Researcher: The target is a DUF1806 family protein with this sequence: MLEPIKEQEVLELLASYEHKPVYLHVETTNGAYANHFDQRVFNAGTFLRNIQVTYTHAQLKGGNKEPYRIGLKLSNGGWVYVQGLTHFEVNEHDEFLIAGFNYEGQLAAALEISEQPFNL

The starting binder is this nanobody: QVQLQESGGGLVQPGGSLRLSCTASESLSNFYAVGWYRQISGKERELVARIGNIYGRIDYSDSVKGRFTITRDNTKNTVYLQMNSLKRGDTAVYYCNAQRYVYDDTEDIWGQGTQVTVSS

A model of the two together, with the target as the first chain:
Amino acid sequence: MLEPIKEQEVLELLASYEHKPVYLHVETTNGAYANHFDQRVFNAGTFLRNIQVTYTHAQLKGGNKEPYRIGLKLSNGGWVYVQGLTHFEVNEHDEFLIAGFNYEGQLAAALEISEQPFNL
Amino acid sequence: QVQLQESGGGLVQPGGSLRLSCTASESLSNFYAVGWYRQISGKERELVARIGNIYGRIDYSDSVKGRFTITRDNTKNTVYLQMNSLKRGDTAVYYCNAQRYVYDDTEDIWGQGTQVTVSS
């Protein structure tokens, strides 16, 4: 069950995946919701699934009544950043799921990490 | 200011064993991860073993898997590294490390280091 982000728990989980190949799911859907209420905001999103990376460092920023931001520094020198994160869980398949919900409870962002490929 | 005190280093023959200890000046529950790094002369400091606080996830470097074991005793605020089947290539200064989240940032705390020398 998804629960509000607890910084030390999330940081422990992020650290446990460092320096090994992992699969990511990264999704943002903020544009679809915003476009529905304001025509000047286009529906835009990003979807990455089963992208295999190795990261060497993870950052957790935000909180204190604001959503969190997670940054993963990739071994190839690149970065993955996801913001708007509010909740997390480790599910029964040992997948680390981090999600952001907007104020109406709709999923707006996701960062998911697993040592095994996600189901398609 | 958090202090980490290492002990148990020394001179040992190839194939021998040593047990390192690291005692923290405050509760290990204040850190999301604790572990050991080493610096082999002429090289960068590298992870040896790390154990998570809440989920108990353990990470070993590939070079020590199967030979080294990390454990902790929360009642003594102490982390142990049991090093078996030691090789000349394990000669290094071993540093205790603790990681915590303070405000909106992560902090690494280091011990002074203890020398391990594997030589006949």
């Amino acid at each position: 069950m998804l629960e509000p982000i607890k910084e030390q728990e999330v940081l422990e989980l992020l650290a446990s995946y460092e320096h090994k190949p992992v699969y990511l799911h990264v999704e943002t859907t903020n544009g679809a919701y915003a476009n529905h209420f304001d025509q000047r905001v286009f529906n835009a999103g990003t979807f990455l699934r089963n992208i295999q990376v190795t990261y060497t460092h993870a950052q957790l920023k935000g909180g204190n009544k604001e959503p969190y931001r997670i940054g993963l520094k990739l071994s190839n020198g690149g970065w993955v950043y996801v913001q708007g994160l509010t909740h997390f869980e480790v599910n029964e398949h040992d997948e680390f799921l981090i999600a952001g919900f907007n104020y109406e409870g709709q999923l707006a962002a996701a960062l998911e990490i697993s040592e095994q490929p996600f189901n398609l | 200011q958090v202090q980490l005190q290492e002990s148990g280093g020394g001179l040992v023959q190839p194939g021998g064993s040593l047990r390192l200890s690291c005692t923290a000046s405050e509760s290990l529950s204040n850190f999301y991860a604790v572990g050991w790094y080493r610096q082999i002369s002429g090289k960068e400091r590298e992870l040896v073993a790390r154990i998570g606080n809440i989920y108990g996830r353990i990470d070993y470097s590939d070079s020590v898997k199967g030979r080294f074991t990390i454990t902790r005793d929360n009642t003594k605020n102490t982390v142990y590294l049991q090093m078996n089947s030691l090789k000349r290539g394990d000669t290094a200064v071993y540093y205790c490390n603790a990681q915590r989240y303070v405000y909106d940032d992560t902090e690494d705390i280091w011990g002074q280091g203890t020398q391990v020398t594997v030589s006949s």

Where do they meet?

Modeller: Every structure and binding outcome here is predicted rather than measured. With each chain numbered sequentially, the site centres on an acidic target helix, Glu7 to Tyr17. The binder's CDR2 hydrogen-bonds to target Glu12 through the backbone of residues 53 to 56, CDR1 rests against the helix, and CDR3 reaches target Leu11, Leu60 and Lys61. Each candidate is compared with the parent, the best design so far.

Researcher: Binder Tyr101, in CDR3, lies against target Glu7, Leu11 and Leu60. If the parent acquires Tyr101Phe, which way does binding move?

Modeller: Sharply downward, the prediction says. No reliable binding arrangement emerges. Only the hydroxyl is removed, which suggests it matters, although the starting contacts don't show why.

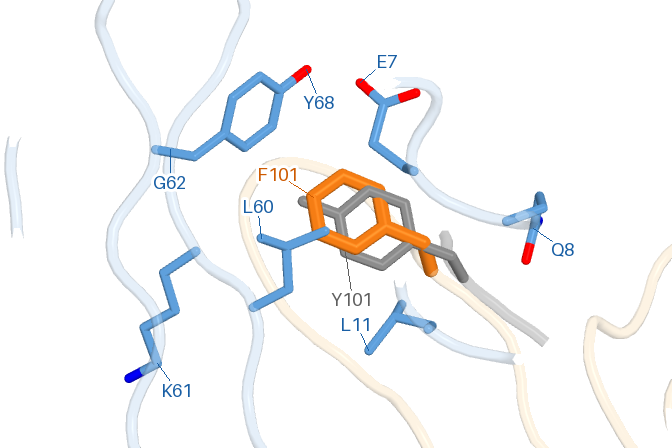
Tyr101Phe, with the old side chain gray, the new one orange, and target residues including Glu7, Leu11 and Leu60 blue. Each close-up shows one of several predicted models, with close polar atoms joined by dashes; some don't hold up in repeat predictions, and the text doesn't count them.

Researcher: In CDR1, binder Tyr32 covers target Gln8, Leu11 and Glu12. Can you tell me whether Tyr32Asp damages the interface?

Modeller: Yes, predicted binding suffers badly, and the binder can't be placed with confidence. Aspartate probably gives up the ring's packing while bringing negative charge to an acidic helix.

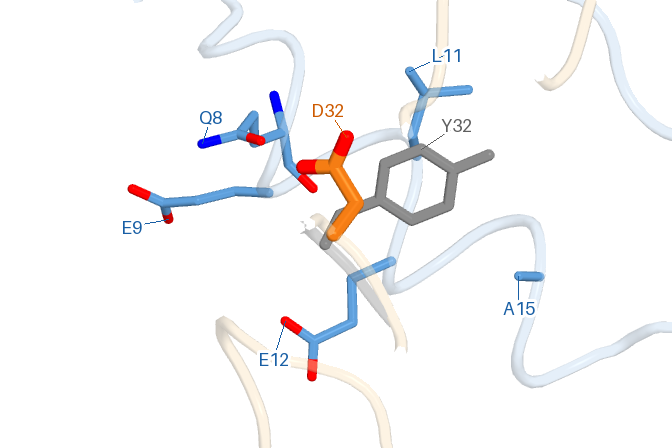
Tyr32Asp laid onto the parent's pose, beside target Gln8, Leu11 and Glu12.

Researcher: Binder Ser29, also in CDR1, just grazes target Gln8. Does binding rise after Ser29Tyr?

Modeller: No, it is predicted to fall, and the pose becomes uncertain. So faint a contact doesn't explain that; perhaps the bulky ring disturbs the loop.

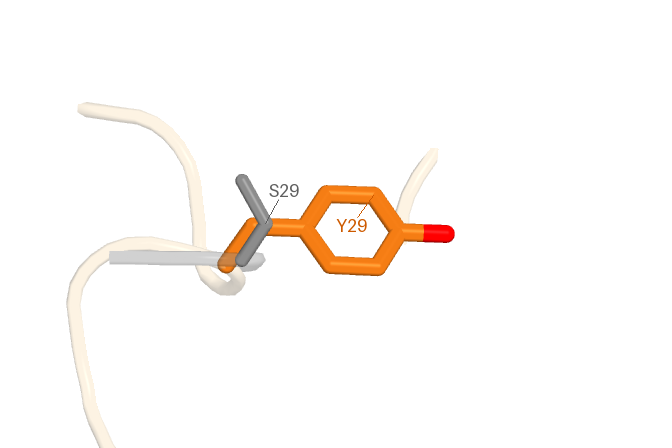
Ser29Tyr, with no target residue close enough to be drawn.

Researcher: Suppose Tyr101Trp replaces the binder ring that meets target Glu7, Leu11 and Leu60. Where does binding go?

Modeller: Downward in the prediction, though less steeply than with phenylalanine. There is no dependable pose. Being aromatic seems insufficient here, and tyrosine's shape and polar tip may both count.

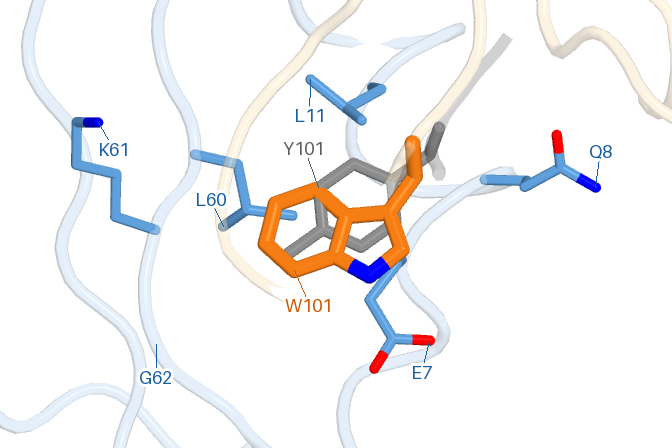
Tyr101Trp near target Glu7, Leu11 and Leu60.

Researcher: In CDR2, binder Gly52 brushes target Glu12, while binder Ile54 touches target Gln8 and Glu9 and bonds to Glu12 through its backbone. Does Gly52Asn/Ile54Lys harm the interface?

Modeller: Yes, modelled binding suffers severely, with no convincing complex. Lysine might seem suited to nearby glutamates, but a side chain at 52 could crowd the loop. The two effects can't be separated here.

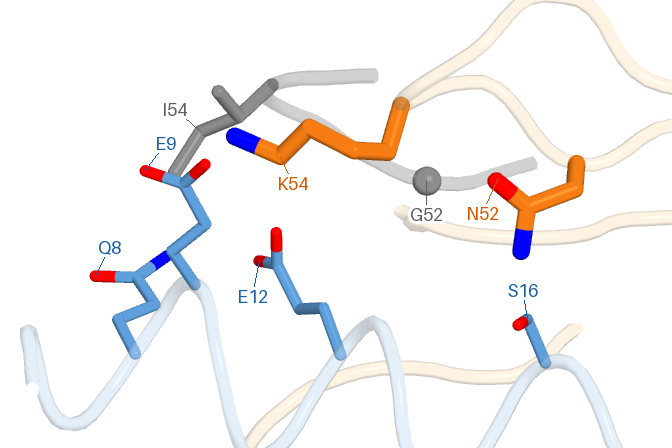
Gly52Asn/Ile54Lys with target Gln8, Glu9, Glu12 and Ser16.

Researcher: Binder Asp59, in CDR2, touches target Ser16 and forms a salt bridge with Lys20. Determine whether binding rises after Asp59Pro.

Modeller: No, it is predicted to stay about flat, so the parent stays. Proline keeps the contact with target Ser16 and loses the bridge, while binder Leu47 now meets target His19. The bridge may be dispensable, or the new contact may offset its loss.

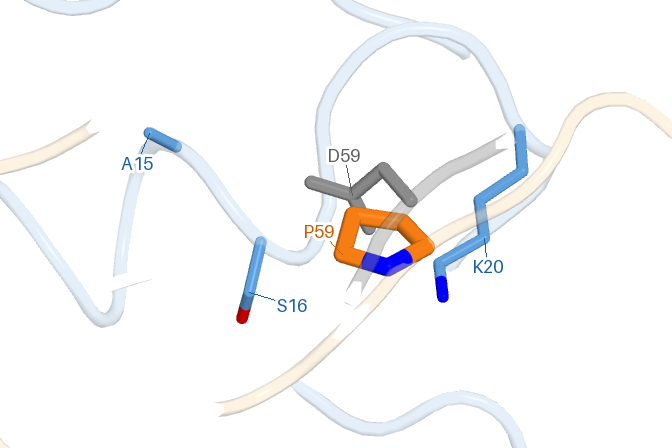
Asp59Pro beside target Ala15, Ser16 and Lys20.

Researcher: Binder Tyr55, in CDR2, lies across target Glu9, Glu12 and Leu13, hydrogen-bonding to Glu9 by its side chain and Glu12 by its backbone. Which direction does Tyr55Phe take binding?

Modeller: Far downward, by the prediction, and the binder has no settled placement. Phenylalanine can't donate the hydrogen bond to target Glu9, which is the likely cost.

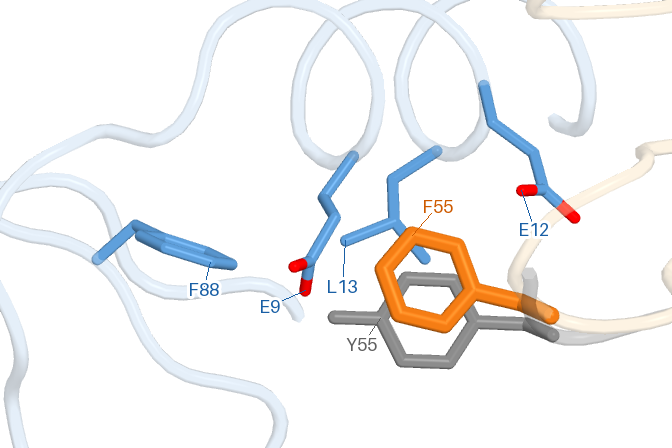
Tyr55Phe laid onto the parent's pose, with target Glu9, Glu12, Leu13 and Phe88.

Researcher: Binder Gln99, in CDR3, has no lasting contact with the target. Would Gln99Arg damage the interface?

Modeller: No, it is expected to benefit binding, and this candidate becomes the parent. Arg99 forms a salt bridge with target Glu18, plausibly because it has both the reach and the charge. Elsewhere, binder Leu47 meets target His19, binder Arg57 makes a backbone hydrogen bond to target Glu12, and binder Tyr101 bonds to the backbone of target Gly62.

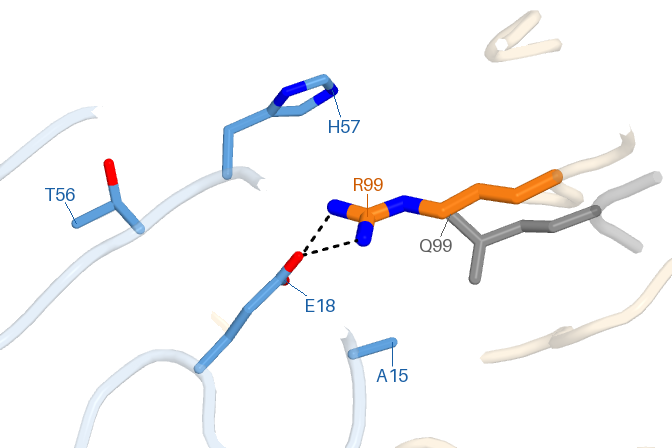
Gln99Arg with target Ala15, Glu18, Thr56 and His57.

Researcher: In this parent, binder Asp104 of CDR3 only skims target Leu60, Lys61 and Gly62. Does Asp104Phe raise binding?

Modeller: No, computed binding stays about level, and Asp104 is retained. Phenylalanine rests on target Gly62 and Asn64, and backbone hydrogen bonds join it to Gly62 and binder Thr106 to target Leu60. However, binder Arg57 loses its packing against target Leu13 and its salt bridge with Asp94, so gains and losses may cancel.

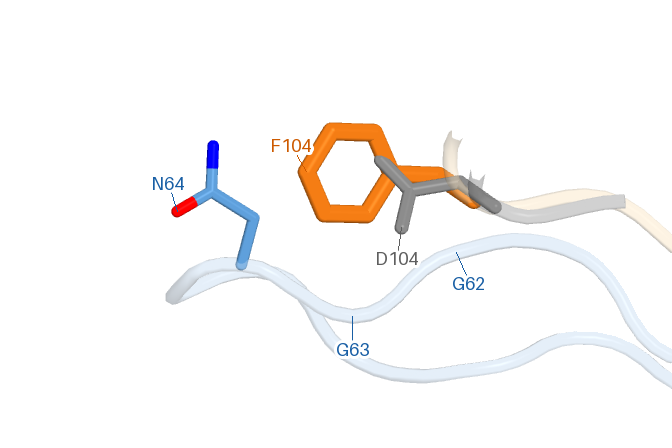
Asp104Phe beside target Gly62, Gly63 and Asn64.

Researcher: Binder Gly52 has that light contact with target Glu12. If the parent acquires Gly52His alone, how does binding move?

Modeller: Steeply downward in the prediction, with no trustworthy pose. Together with the earlier asparagine candidate, this suggests CDR2 has little room here as it wraps around target Glu12.

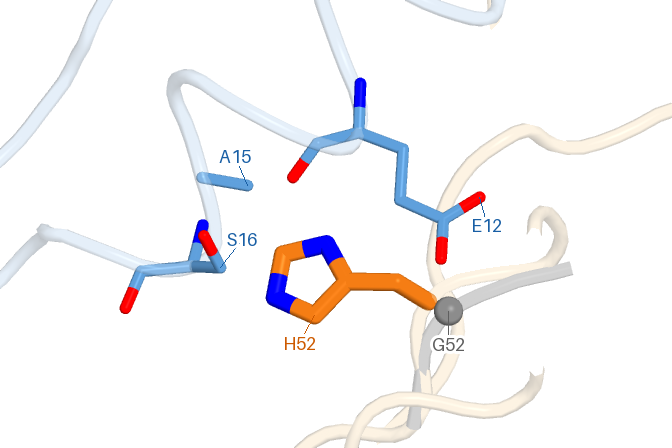
Gly52His laid onto the parent's pose, near target Glu12, Ala15 and Ser16.

Researcher: Binder Ile54 leans on target Gln8 and Glu9, with its backbone bonded to Glu12. Can you say whether Ile54Thr hurts the interface?

Modeller: No, predicted binding benefits, and the substitution is carried forward. Threonine keeps the contacts with target Glu9 and Glu12 but lets go of Gln8. A smaller, polar side chain may suit this acidic surface better. Elsewhere, binder Arg57 gains a hydrogen bond to target Tyr17 and loses its backbone bond to Glu12, and binder Asp104 engages target Lys61. Binder Leu47 and Tyr101 release target His19 and Leu60, respectively, so the cause may not be purely local.

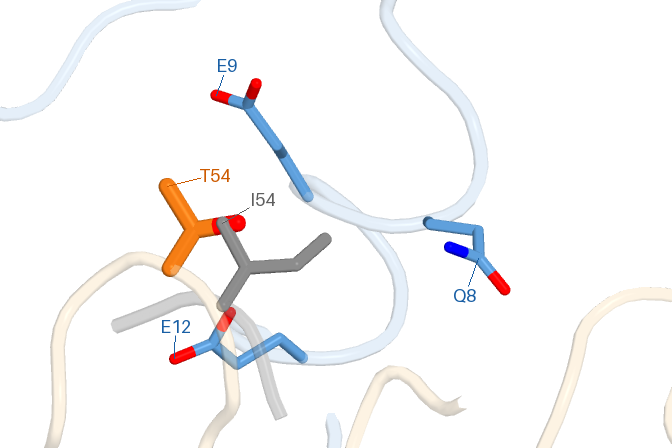
Ile54Thr with target Gln8, Glu9 and Glu12.

Researcher: Binder Tyr32 still covers target Gln8, Leu11 and Glu12, and binder Thr54 meets target Glu9 and Glu12. Determine whether binding rises after Tyr32Asn/Thr54His.

Modeller: No, it is predicted to fall a long way, leaving the complex poorly defined. Losing the ring at 32 is a plausible cause, as with aspartate, but histidine may contribute.

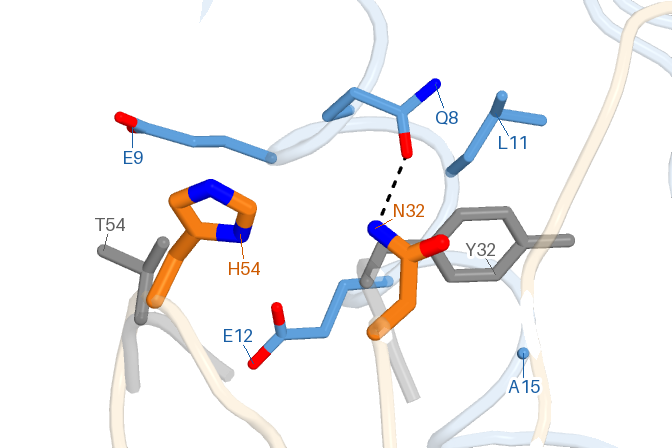
Tyr32Asn/Thr54His near target Gln8, Glu9, Leu11 and Glu12.

Researcher: Binder Ala33, in CDR1, makes no consistent contact, while binder Tyr55 bonds to target Glu9 and Glu12 and touches Leu13. Which way would Ala33Gln/Tyr55Trp send binding?

Modeller: Upward, the prediction indicates, and both substitutions join the parent. Tryptophan keeps tyrosine's contacts, including the hydrogen bond to target Glu9, and extends to target Phe88 and Val90. Binder Gln33 only brushes target Ala15 and Ser16.

Binder Arg50 also shifts, exchanging its packing against target Ala15 and salt bridge with Glu18 for bonds to the backbone of target Ser16 and Glu18, close to the like-charged Lys20. Binder Asp59 leaves target Ser16. A larger ring that still donates a hydrogen bond is an appealing explanation, but neither substitution is tested alone.

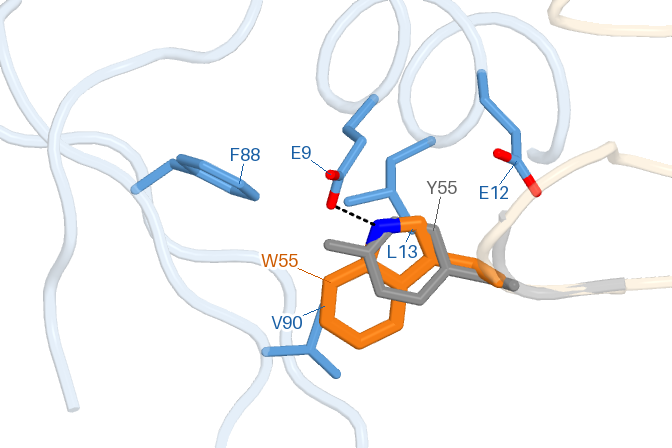
Tyr55Trp with target Glu9, Glu12, Leu13, Phe88 and Val90.

Researcher: In CDR2, binder Arg50 now bonds to the backbone of target Ala15, Ser16 and Glu18. Binder Arg57 touches target Leu13, hydrogen-bonds to Ser16 and Tyr17, and pairs with Asp94. Does Arg50Thr/Arg57Gly damage the interface?

Modeller: Yes, computed binding suffers greatly, and no credible pose remains. Threonine and glycine presumably lack the reach and charge to sustain that network, though each one's share is unknown.

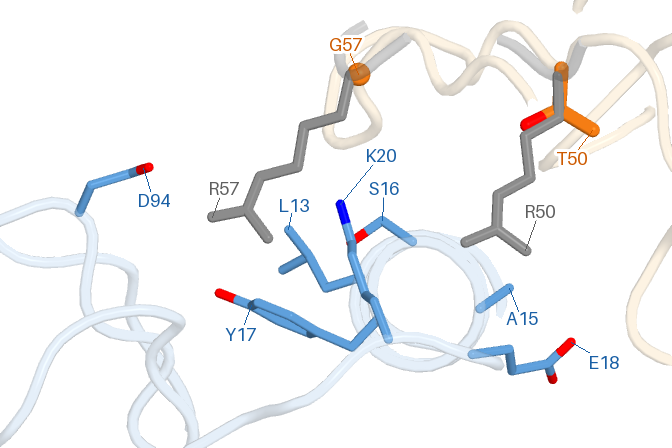
Arg50Thr/Arg57Gly laid onto the parent's pose, with target Ala15, Ser16, Tyr17, Glu18 and Asp94.

Researcher: Binder Phe31, in CDR1, makes glancing contact with target Gln8. Does binding rise with Phe31Leu?

Modeller: No, it stays roughly flat in the prediction, and the parent is unchanged. Leucine makes no persistent target contact, suggesting the ring adds little to the interface.

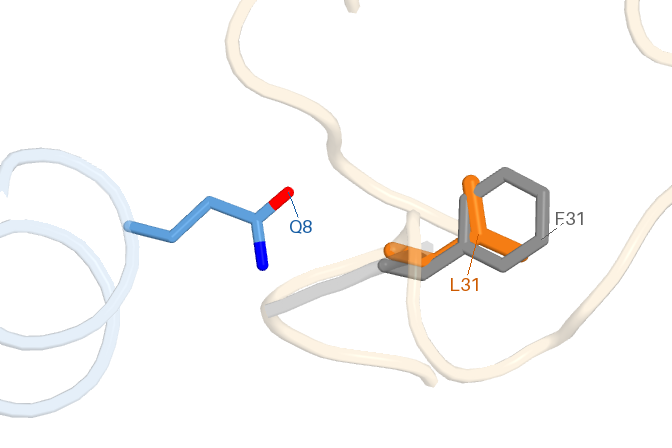
Phe31Leu beside target Gln8.

Researcher: Take that same binder Phe31, near target Gln8, along with binder Asp59, paired with target Lys20. Where would Phe31Pro/Asp59Thr move binding?

Modeller: Strongly downward, as modelled, with no clear placement. Each position has tolerated a different substitution, so lost contacts explain little. Proline may distort CDR1, but threonine or the combination could be responsible.

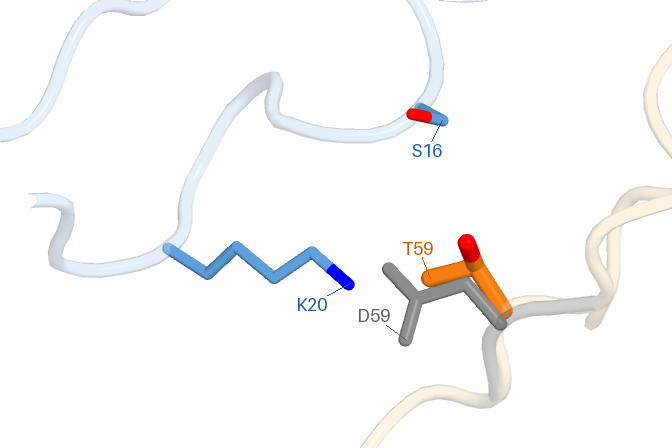
Asp59Thr laid onto the parent's pose, near target Ser16 and Lys20.

Researcher: Binder Arg50 and Arg57 hold the target's Ala15 to Glu18 stretch, with Arg57 also reaching target Leu13 and Asp94. Would Arg50Val/Arg57Leu harm the interface?

Modeller: Yes, predicted binding suffers heavily. Valine makes no stable contact, and leucine manages only packing against target Ser16 and a backbone bond to Glu12. Binder Trp55 switches its hydrogen bond to the backbone of target Glu9 and loses Val90, while binder Tyr101 regains target Leu60. Hydrophobic side chains apparently can't replace the arginine pair's polar network.

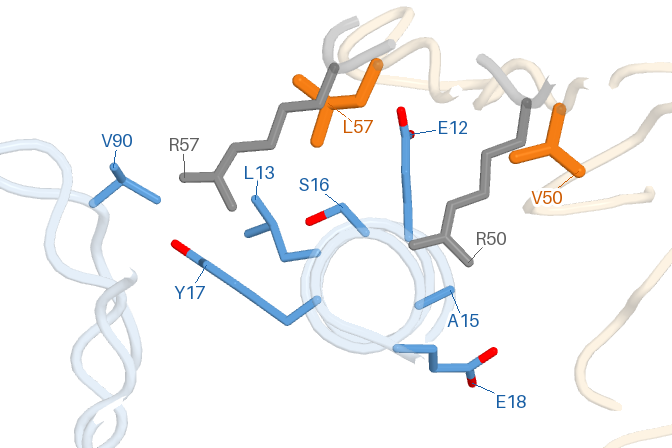
Arg50Val/Arg57Leu with target Glu12, Ala15, Ser16, Tyr17 and Glu18.

Researcher: Which design is best overall?

Modeller: The one carrying Ala33Gln/Ile54Thr/Tyr55Trp/Gln99Arg. It is predicted to bind far better than the start, with a confidently modelled interface. Its sequence is: QVQLQESGGGLVQPGGSLRLSCTASESLSNFYQVGWYRQISGKERELVARIGNTWGRIDYSDSVKGRFTITRDNTKNTVYLQMNSLKRGDTAVYYCNARRYVYDDTEDIWGQGTQVTVSS

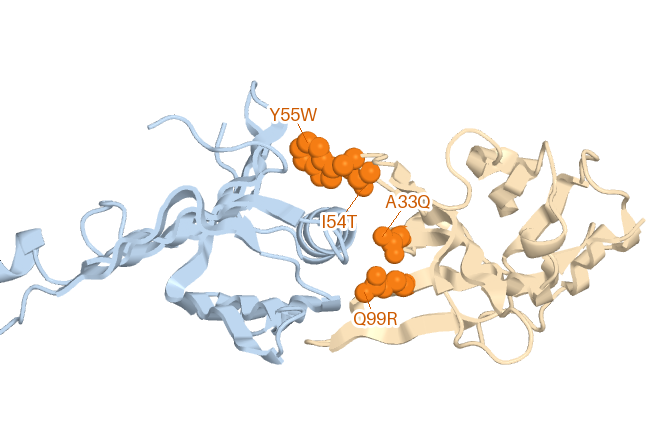
The whole final complex, with the target pale blue, the binder pale orange, and side chains that differ from the start as orange spheres.

Researcher: What does this target want from a binder?

Modeller: The predictions favor hydrogen-bond donors and well-placed positive charge around its acidic helix. The binder's backbone at 53 to 56 holds target Glu12, with glycine preferred at 52 and the small, polar threonine at 54. Binder position 55 appears to need a ring that can donate a hydrogen bond to target Glu9; tryptophan, introduced alongside binder Gln33, also reaches target Phe88 and Val90. Tyrosines at binder 32 and 101 cover target Leu11. Arginines at binder 50, 57 and 99 engage the backbone at the helix's end, target Asp94 and target Glu18, respectively.

In the binder, the predictions disfavor phenylalanine at 55 or 101, tryptophan at 101, short polar residues at 32, added bulk at 29 or 52, replacing Arg50 and Arg57 together, and Phe31Pro/Asp59Thr. Leucine at 31, proline at 59 and phenylalanine at 104 are each tolerated, but bring no predicted gain.